User: The target is Slr1999, a bacterial protein, or possibly one domain of it, and the binder is an 86-residue minibinder.

Target sequence: MKVKVILKILERDGWYVARIRGSHRQLKHPHKAGLVTVLGKPSDELAPGTLASILKQSSQAIRYYFMKYLVIIETTTTGFSAYSPDLPGCVATGKTKQEVEQNMSEAIAFHLEGMRLEGLTIPEPTSFSAYVTVAA

Starting binder: EKLMSESVIKKIAKALKKEFPDVSYEEIAKYLRRPPKIAVRLVKNLIVRKLGDFPEGGKPTKKQREKTERRKKKVEKIVEKVLKKQ

Here is the predicted structure of the unmutated complex.
Amino acid sequence: MKVKVILKILERDGWYVARIRGSHRQLKHPHKAGLVTVLGKPSDELAPGTLASILKQSSQAIRYYFMKYLVIIETTTTGFSAYSPDLPGCVATGKTKQEVEQNMSEAIAFHLEGMRLEGLTIPEPTSFSAYVTVAA
Amino acid sequence: EKLMSESVIKKIAKALKKEFPDVSYEEIAKYLRRPPKIAVRLVKNLIVRKLGDFPEGGKPTKKQREKTERRKKKVEKIVEKVLKKQ
Repeated sequence: MKVKVILKILERDGWYVARIRGSHRQLKHPHKAGLVTVLGKPSDELAPGTLASILKQSSQAIRYYFMKYLVIIETTTTGFSAYSPDLPGCVATGKTKQEVEQNMSEAIAFHLEGMRLEGLTIPEPTSFSAYVTVAA
Repeated sequence: EKLMSESVIKKIAKALKKEFPDVSYEEIAKYLRRPPKIAVRLVKNLIVRKLGDFPEGGKPTKKQREKTERRKKKVEKIVEKVLKKQ
């Protein structure tokens, strides 16, 4: 994940860059206490421990932007349909596999944002896929 | 994109409440206080989430998928109709 991606997610959650000091950006939120420090240039890859630190500094509120939900894609007569077992009511369609994947990604993002705005607990992703070879 | 006026928001929320009586007017109006493109997408999601009878962990039926699409289109039509009159 590139540093610019985490900066965009923080900006979406309402954080703004208050100070730049070398390669360090210090972000503030108008309604949340504290600072989030993001190391590195926007084009740099984010170090593994840095993401965990950013999640902690931002009070875990942006965590759902990184949650991975199982998406099941099926062929239909007019293209493709997608749903997630962990997110009832979150569905998308598309004419191509790539289109339905993009539409489902957006649908999940708005579904989670809506739940957050309502103060609902965000469902944990608990579904996984597996393929089992069966001996004849 | 500019926020909709409270007058427009009330008109849209009233029209959506009439079409979807089991969804709260206050919740609809809350989401309409966002920029219009975002507001429409959030309201679509709200209505589908509140009115959907999706099985836990289960696959939505073909009828449930079709109903979901119909509801999303109805929301778009209602919002478009109110905005067209402004």

What does the site look like?

Advisor: One side is a target helix displaying F110, H111, G114, M115 and L117 among the acidic E106, E113 and E118. The other is a set of strands bearing E74, S81, Y83, V91 and T93, with a loop through P85, P88 and G89. All structures here are computed models, and every binding outcome is a prediction drawn from them rather than a measurement.

User: Each round edits the template, meaning the best binder so far. What's the binding outcome of L42N with T68V?

Advisor: A predicted reduction. L42, in the binder's third helix, packs against target F110 and E113, while T68, in the fourth, rests on target V91. The variant has no reliable placement on the target. Polar asparagine plausibly suits the F110 ring less than leucine does, but the two edits aren't separated.

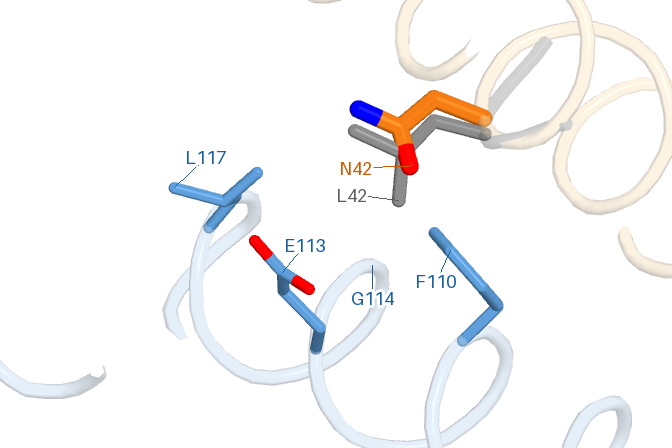
L42N laid onto the earlier pose near target F110, E113 and L117, with the old side chain gray, the new one orange and target residues blue. Throughout, dashed lines are the polar contacts of just the one model drawn; only those that persist from model to model count as bonds in the text.

User: So if I introduce F54V and G57P, does binding go down?

Advisor: Yes, it is predicted to drop, and the model cannot settle on a complex. Both sit in the loop after the binder's third helix, where F54 covers target P88 and G89, and G57 grazes target P85. Valine may be too short to cover that surface, and proline may restrict the loop.

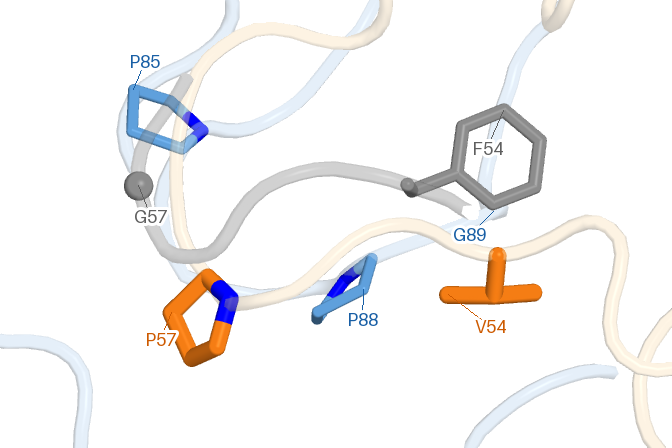
F54V and G57P with target P85, P88 and G89.

User: Is R41H with L46K deleterious to binding?

Advisor: No, it is predicted to be neutral, so the template stays. In the binder's third helix, H41 keeps arginine's packing on target F110 but loses its salt bridge to E106. K46 forms one with target E118, which leucine only brushed. Binder L42 and E69 gain packing, while binder N45 loses its hydrogen bond to target H111. The gains and losses may simply cancel.

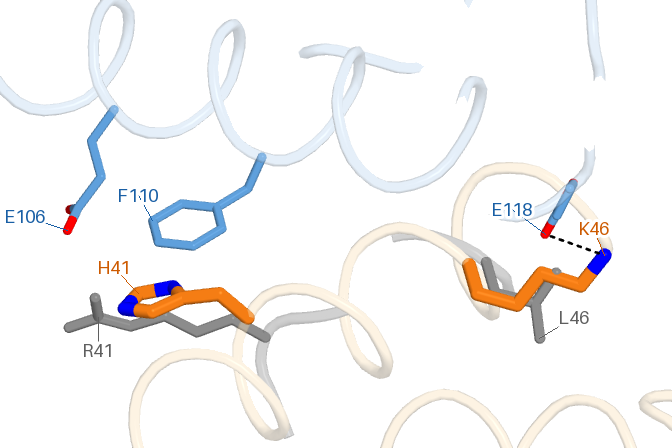
R41H and L46K with target E106, F110 and E118.

User: Would swapping the template for the R34E, L42E, N45A, F54Y variant improve our hit?

Advisor: No, it's a predicted setback, with no dependable binding geometry. Binder loop residue R34 pairs with target E113, and L42 packs against it too, so two new glutamates could be repelled there. Alanine cannot make N45's hydrogen bond to target H111, and tyrosine adds a hydroxyl to the ring over target P88. Any of these could contribute.

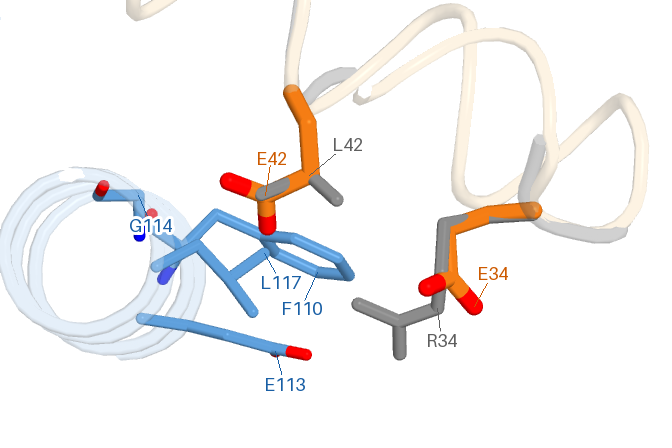
L42E and R34E laid onto the earlier pose, with target F110, E113 and L117.

User: Tell me if I38L, L46A, F54W and E69Y compromise binding.

Advisor: Yes, predicted binding is compromised, and the binder's position becomes uncertain. Binder I38, L46 and E69 only skim target F110, E118 and T93, respectively. F54 has the most contact to lose, and tryptophan may be too bulky against the target loop, though that is an inference.

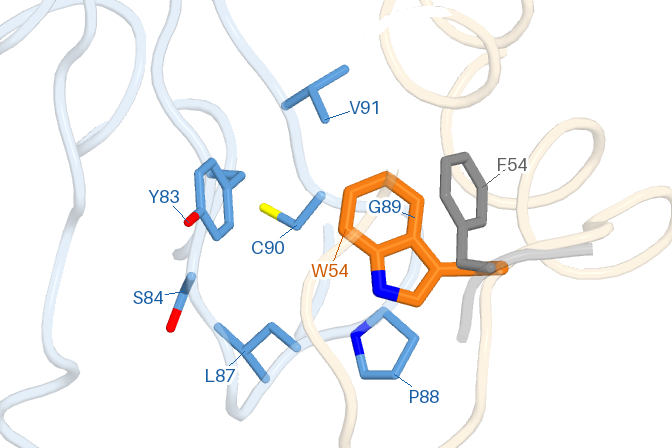
F54W with target Y83, P88, G89 and V91.

User: What's the binding outcome of E27K with G57A?

Advisor: No meaningful predicted shift, and neither is kept. E27, in the binder's second helix, lies near the like-charged target E118, and lysine turns that into a salt bridge. Binder A57 hardly reaches target P85, just as glycine did. An exposed salt bridge may earn little because water already stabilizes both charges.

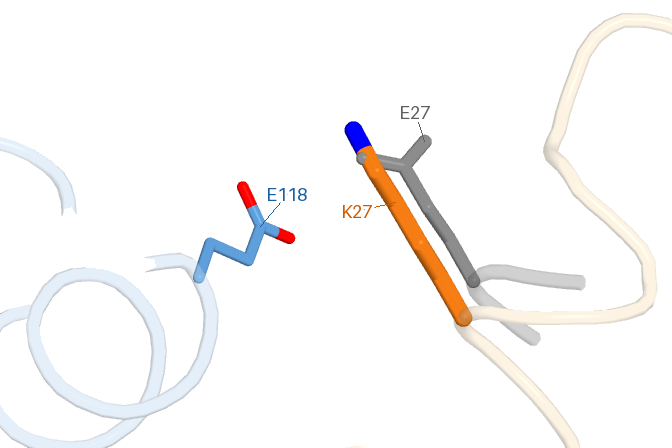
E27K with target E118.

User: So if I introduce E27K with F54Q, does binding go down?

Advisor: Yes, the prediction falls, and no convincing complex emerges. Since E27K was tolerated alongside G57A, suspicion lands on F54Q. A flexible, polar glutamine is probably a poor substitute for a flat ring lying on target P88 and G89.

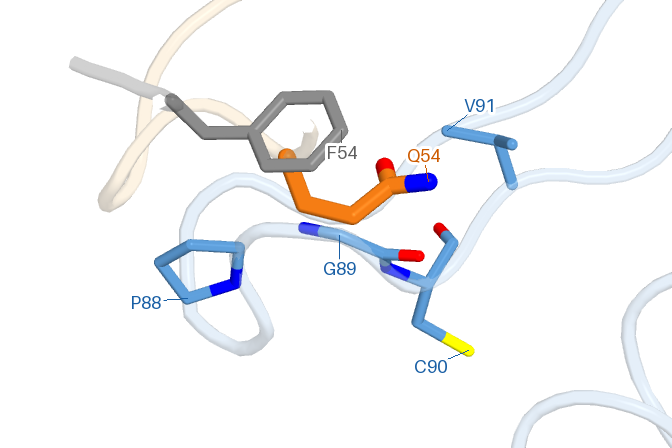
F54Q laid onto the earlier pose, with target P88, G89 and V91.

User: Is the combination of Y31N, F54T, G57E and P60W deleterious?

Advisor: Yes, it is predicted to be deleterious, leaving no trustworthy pose. Y31, in the binder's second helix, packs on target L117 and hydrogen-bonds to E118 and the G114 backbone; asparagine has much less reach. The other edits remodel the binder loop, including P60, which sits on target Y83 and V91. Both sides of the interface change, so the cause is unresolved.

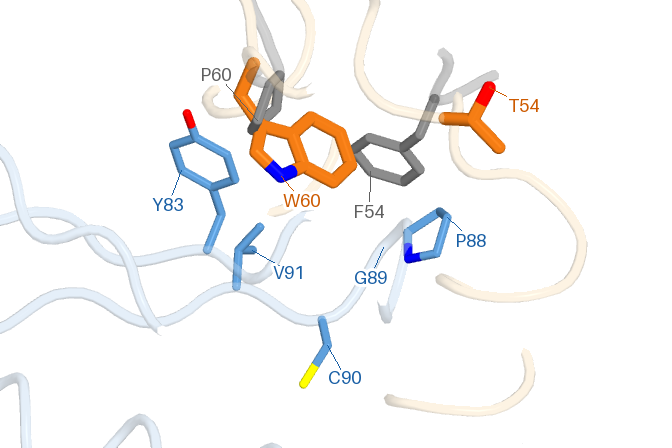
P60W and F54T laid onto the earlier pose, with target Y83, P88, G89 and V91.

User: Would swapping the template for the Y31K, K59Y variant improve our hit?

Advisor: No, the models indicate a setback and cannot place the binder with confidence. Lysine removes the binder's ring from beside target L117. Binder loop residue K59 packs on target Y83 and forms a salt bridge with E74, which uncharged tyrosine cannot make. Either loss could matter.

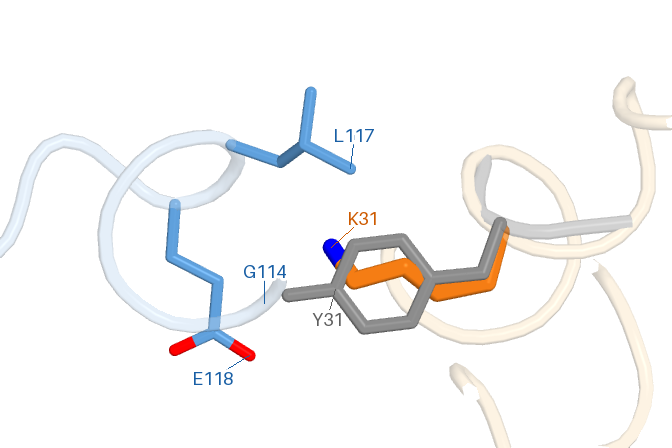
Y31K laid onto the earlier pose, with target G114, L117 and E118.

User: Tell me if R34M, L46H, K50P and F54W compromise binding.

Advisor: Yes, binding is expected to suffer, and the docking is unreliable. Methionine removes the binder's charge opposite target E113, and tryptophan again enlarges the ring over target P88. Binder L46 and K50 have only glancing contact with target E118, but proline at 50 could distort the third helix.

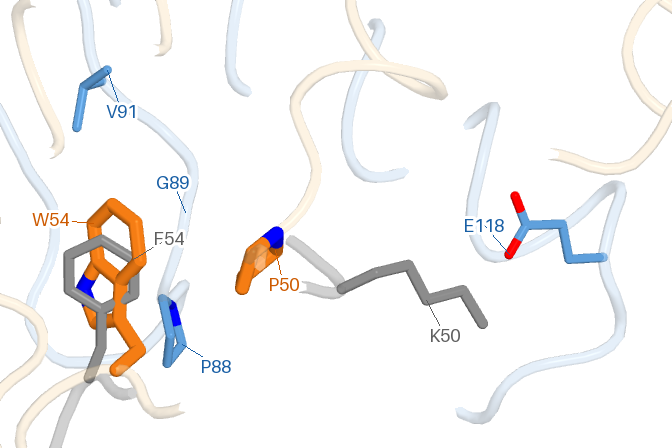
F54W and K50P with target P88, G89, V91 and E118.

User: What's the binding outcome of N45R with V48P?

Advisor: A computed reduction, with no well-defined complex. Binder N45 packs on and hydrogen-bonds to target H111, where a long, charged arginine may fit poorly. Binder V48 scarcely meets target G89, but it lies within the third helix, and proline lacks the backbone NH that a helix uses.

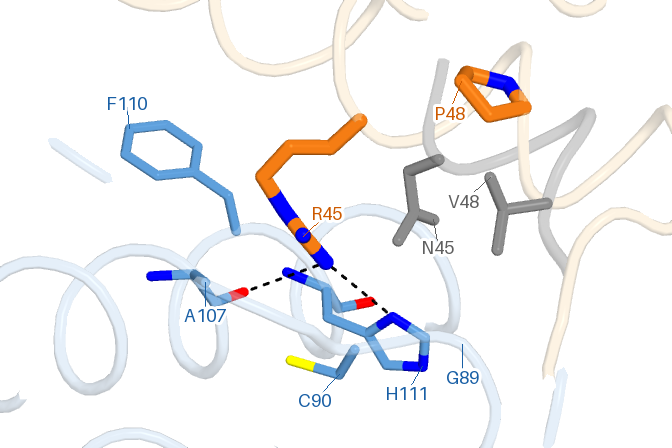
N45R and V48P with target G89, F110 and H111.

User: So if I introduce E27L, L42E, R49E and K50Q, does binding go down?

Advisor: Yes, predicted binding drops, and the pose is uncertain. R49, in the binder's third helix, packs on target M115 and pairs with E118, so reversing its charge invites repulsion. L42E puts another acid by target E113. The other two edits remove one negative and one positive charge near target E118, and their share is unknown.

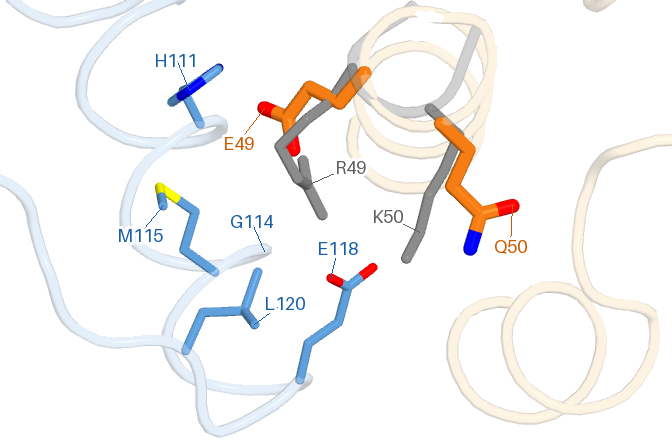
R49E and K50Q laid onto the earlier pose, with target H111, M115 and E118.

User: Is Y31H with N45Q deleterious to binding?

Advisor: No, it is predicted to be strongly advantageous, and this variant becomes the template. Binder H31 gives up tyrosine's hydrogen bonds but packs on target L117 and E118. Binder Q45 loses asparagine's hydrogen bond, yet packs on target F110 as well as H111. Binder K50 also gains a salt bridge to target E118. A smaller ring and a longer amide may seat the binder better against the target helix, though neither edit can be credited alone.

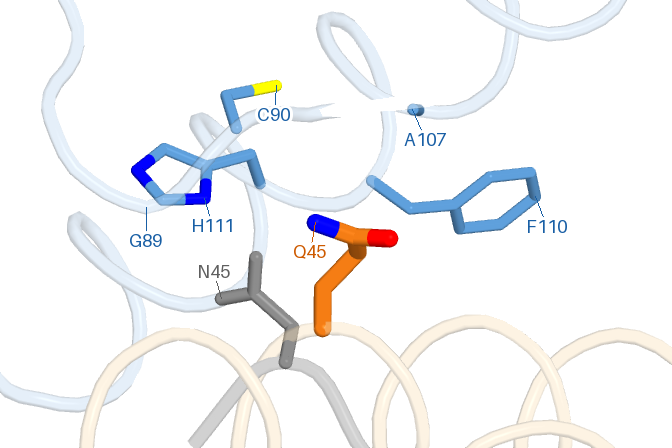
N45Q with target A107, F110 and H111.

User: Would swapping this template for the R41Y, Q45F, K50R, E69T variant improve our hit?

Advisor: No, it's a modelled setback. Binder Y41 trades the salt bridge with target E106 for a hydrogen bond and broader packing, while F45 leaves target F110 and spreads from H111 to E118. Binder R50 keeps its salt bridge, but T69 loses most contact with target T93.

The pose shifts. Despite new contacts elsewhere, binder H31 comes off target L117 and E118, and binder L42 comes off F110. The added rings may displace packing that matters more.

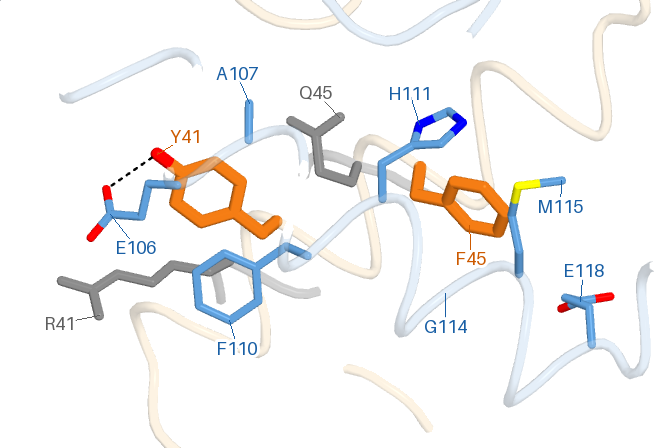
Q45F and R41Y with target E106, F110, H111, M115 and E118.

User: Tell me if L46R, V48A, K50R and F54N compromise binding.

Advisor: Yes, predicted binding is severely compromised. Binder R46 gains a salt bridge to target E118, but R50 loses the one lysine made. Binder A48 pulls back from target G89, and N54 makes no lasting contact where phenylalanine covered P88 and G89. Uncovering that loop is a likely cause, since valine and phenylalanine both shield it from water.

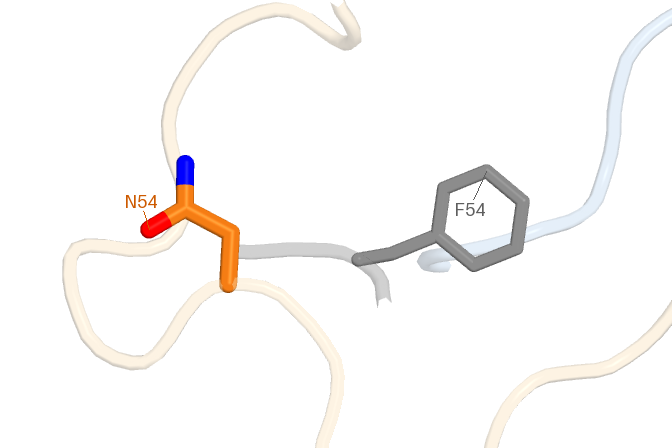
F54N, with the old binder laid onto the new pose and no target residue near enough to draw.

User: What's the binding outcome of K59R with R65I?

Advisor: A predicted improvement, and both edits join the template. Binder R59 keeps the salt bridge to target E74 and the packing on Y83. In the fourth helix, I65 still packs on target S81 but loses arginine's hydrogen bond. The contacts don't explain the gain, though arginine's flat, charged tip generally suits an acid beside an aromatic ring.

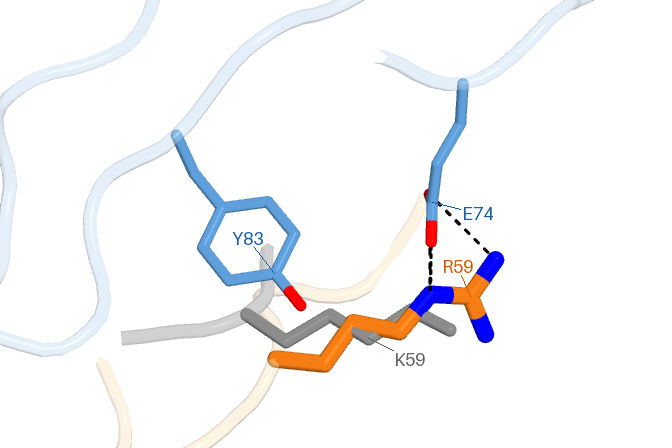
K59R with target E74 and Y83.

User: So if I introduce S7K, E27L, R41G and E69Q, does binding go down?

Advisor: No, it is predicted to go up, and all four are kept. Binder L27 replaces a like-charge encounter with packing on target E118, and Q69 retains the hydrogen bond and packing with target T93. Binder G41 gives up the E106 salt bridge and most contact with target F110, while position 7, in the first helix, stays off the interface.

Binder G57 gains a backbone hydrogen bond to target P85, and binder I65 leaves S81. Shedding negative charge may help against this acidic site, but relieving the same repulsion with lysine brought no clear gain.

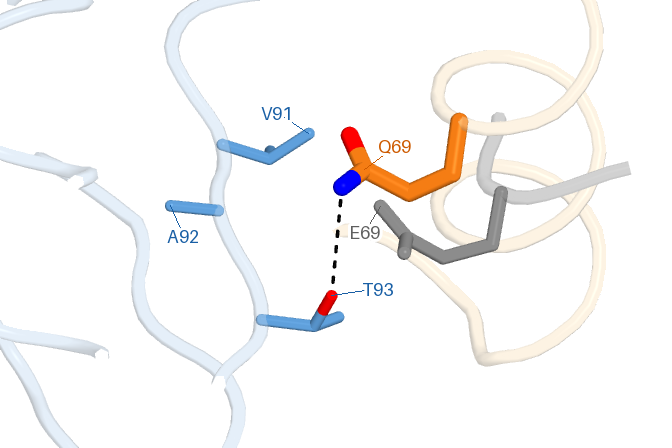
E69Q with target V91, A92 and T93.

User: Which design comes out best overall?

Advisor: That last one, predicted to bind far better than the start, with a confidently modelled interface. It carries S7K, E27L, Y31H, R41G, N45Q, K59R, R65I and E69Q.

Final binder: EKLMSEKVIKKIAKALKKEFPDVSYELIAKHLRRPPKIAVGLVKQLIVRKLGDFPEGGRPTKKQIEKTQRRKKKVEKIVEKVLKKQ

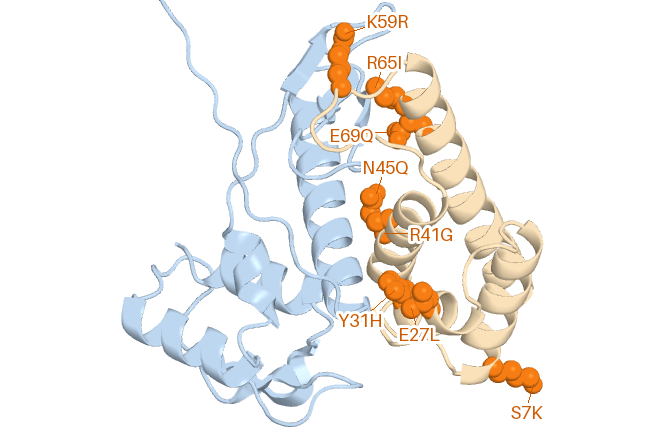
The final complex, with the target pale blue, the binder pale orange and side chains that differ from the start as orange spheres.

User: What does this target want from a binder?

Advisor: Along the target helix, the predictions favor close packing: binder L42 on F110, a compact ring at binder 31 against L117, and glutamine at binder 45, which in the final model hydrogen-bonds to H111. They also favor positive partners for the target's acids, with binder R34 at E113, R49 and K50 at E118, and R59 at E74. The bridge to target E106 appears dispensable.

Across the target loop and strands, they favor binder F54 over P88 and G89, P60 on Y83, I65 and T68 on V91, and Q69 at T93. Every variant replacing F54 fares worse, although each carries other edits.

The predictions argue against acids facing target E113 or E118, polar replacements for binder L42, prolines in the third helix, and bulky rings at binder 41 and 45 together. They favor preserving the packing on both sides of the site over simply adding salt bridges.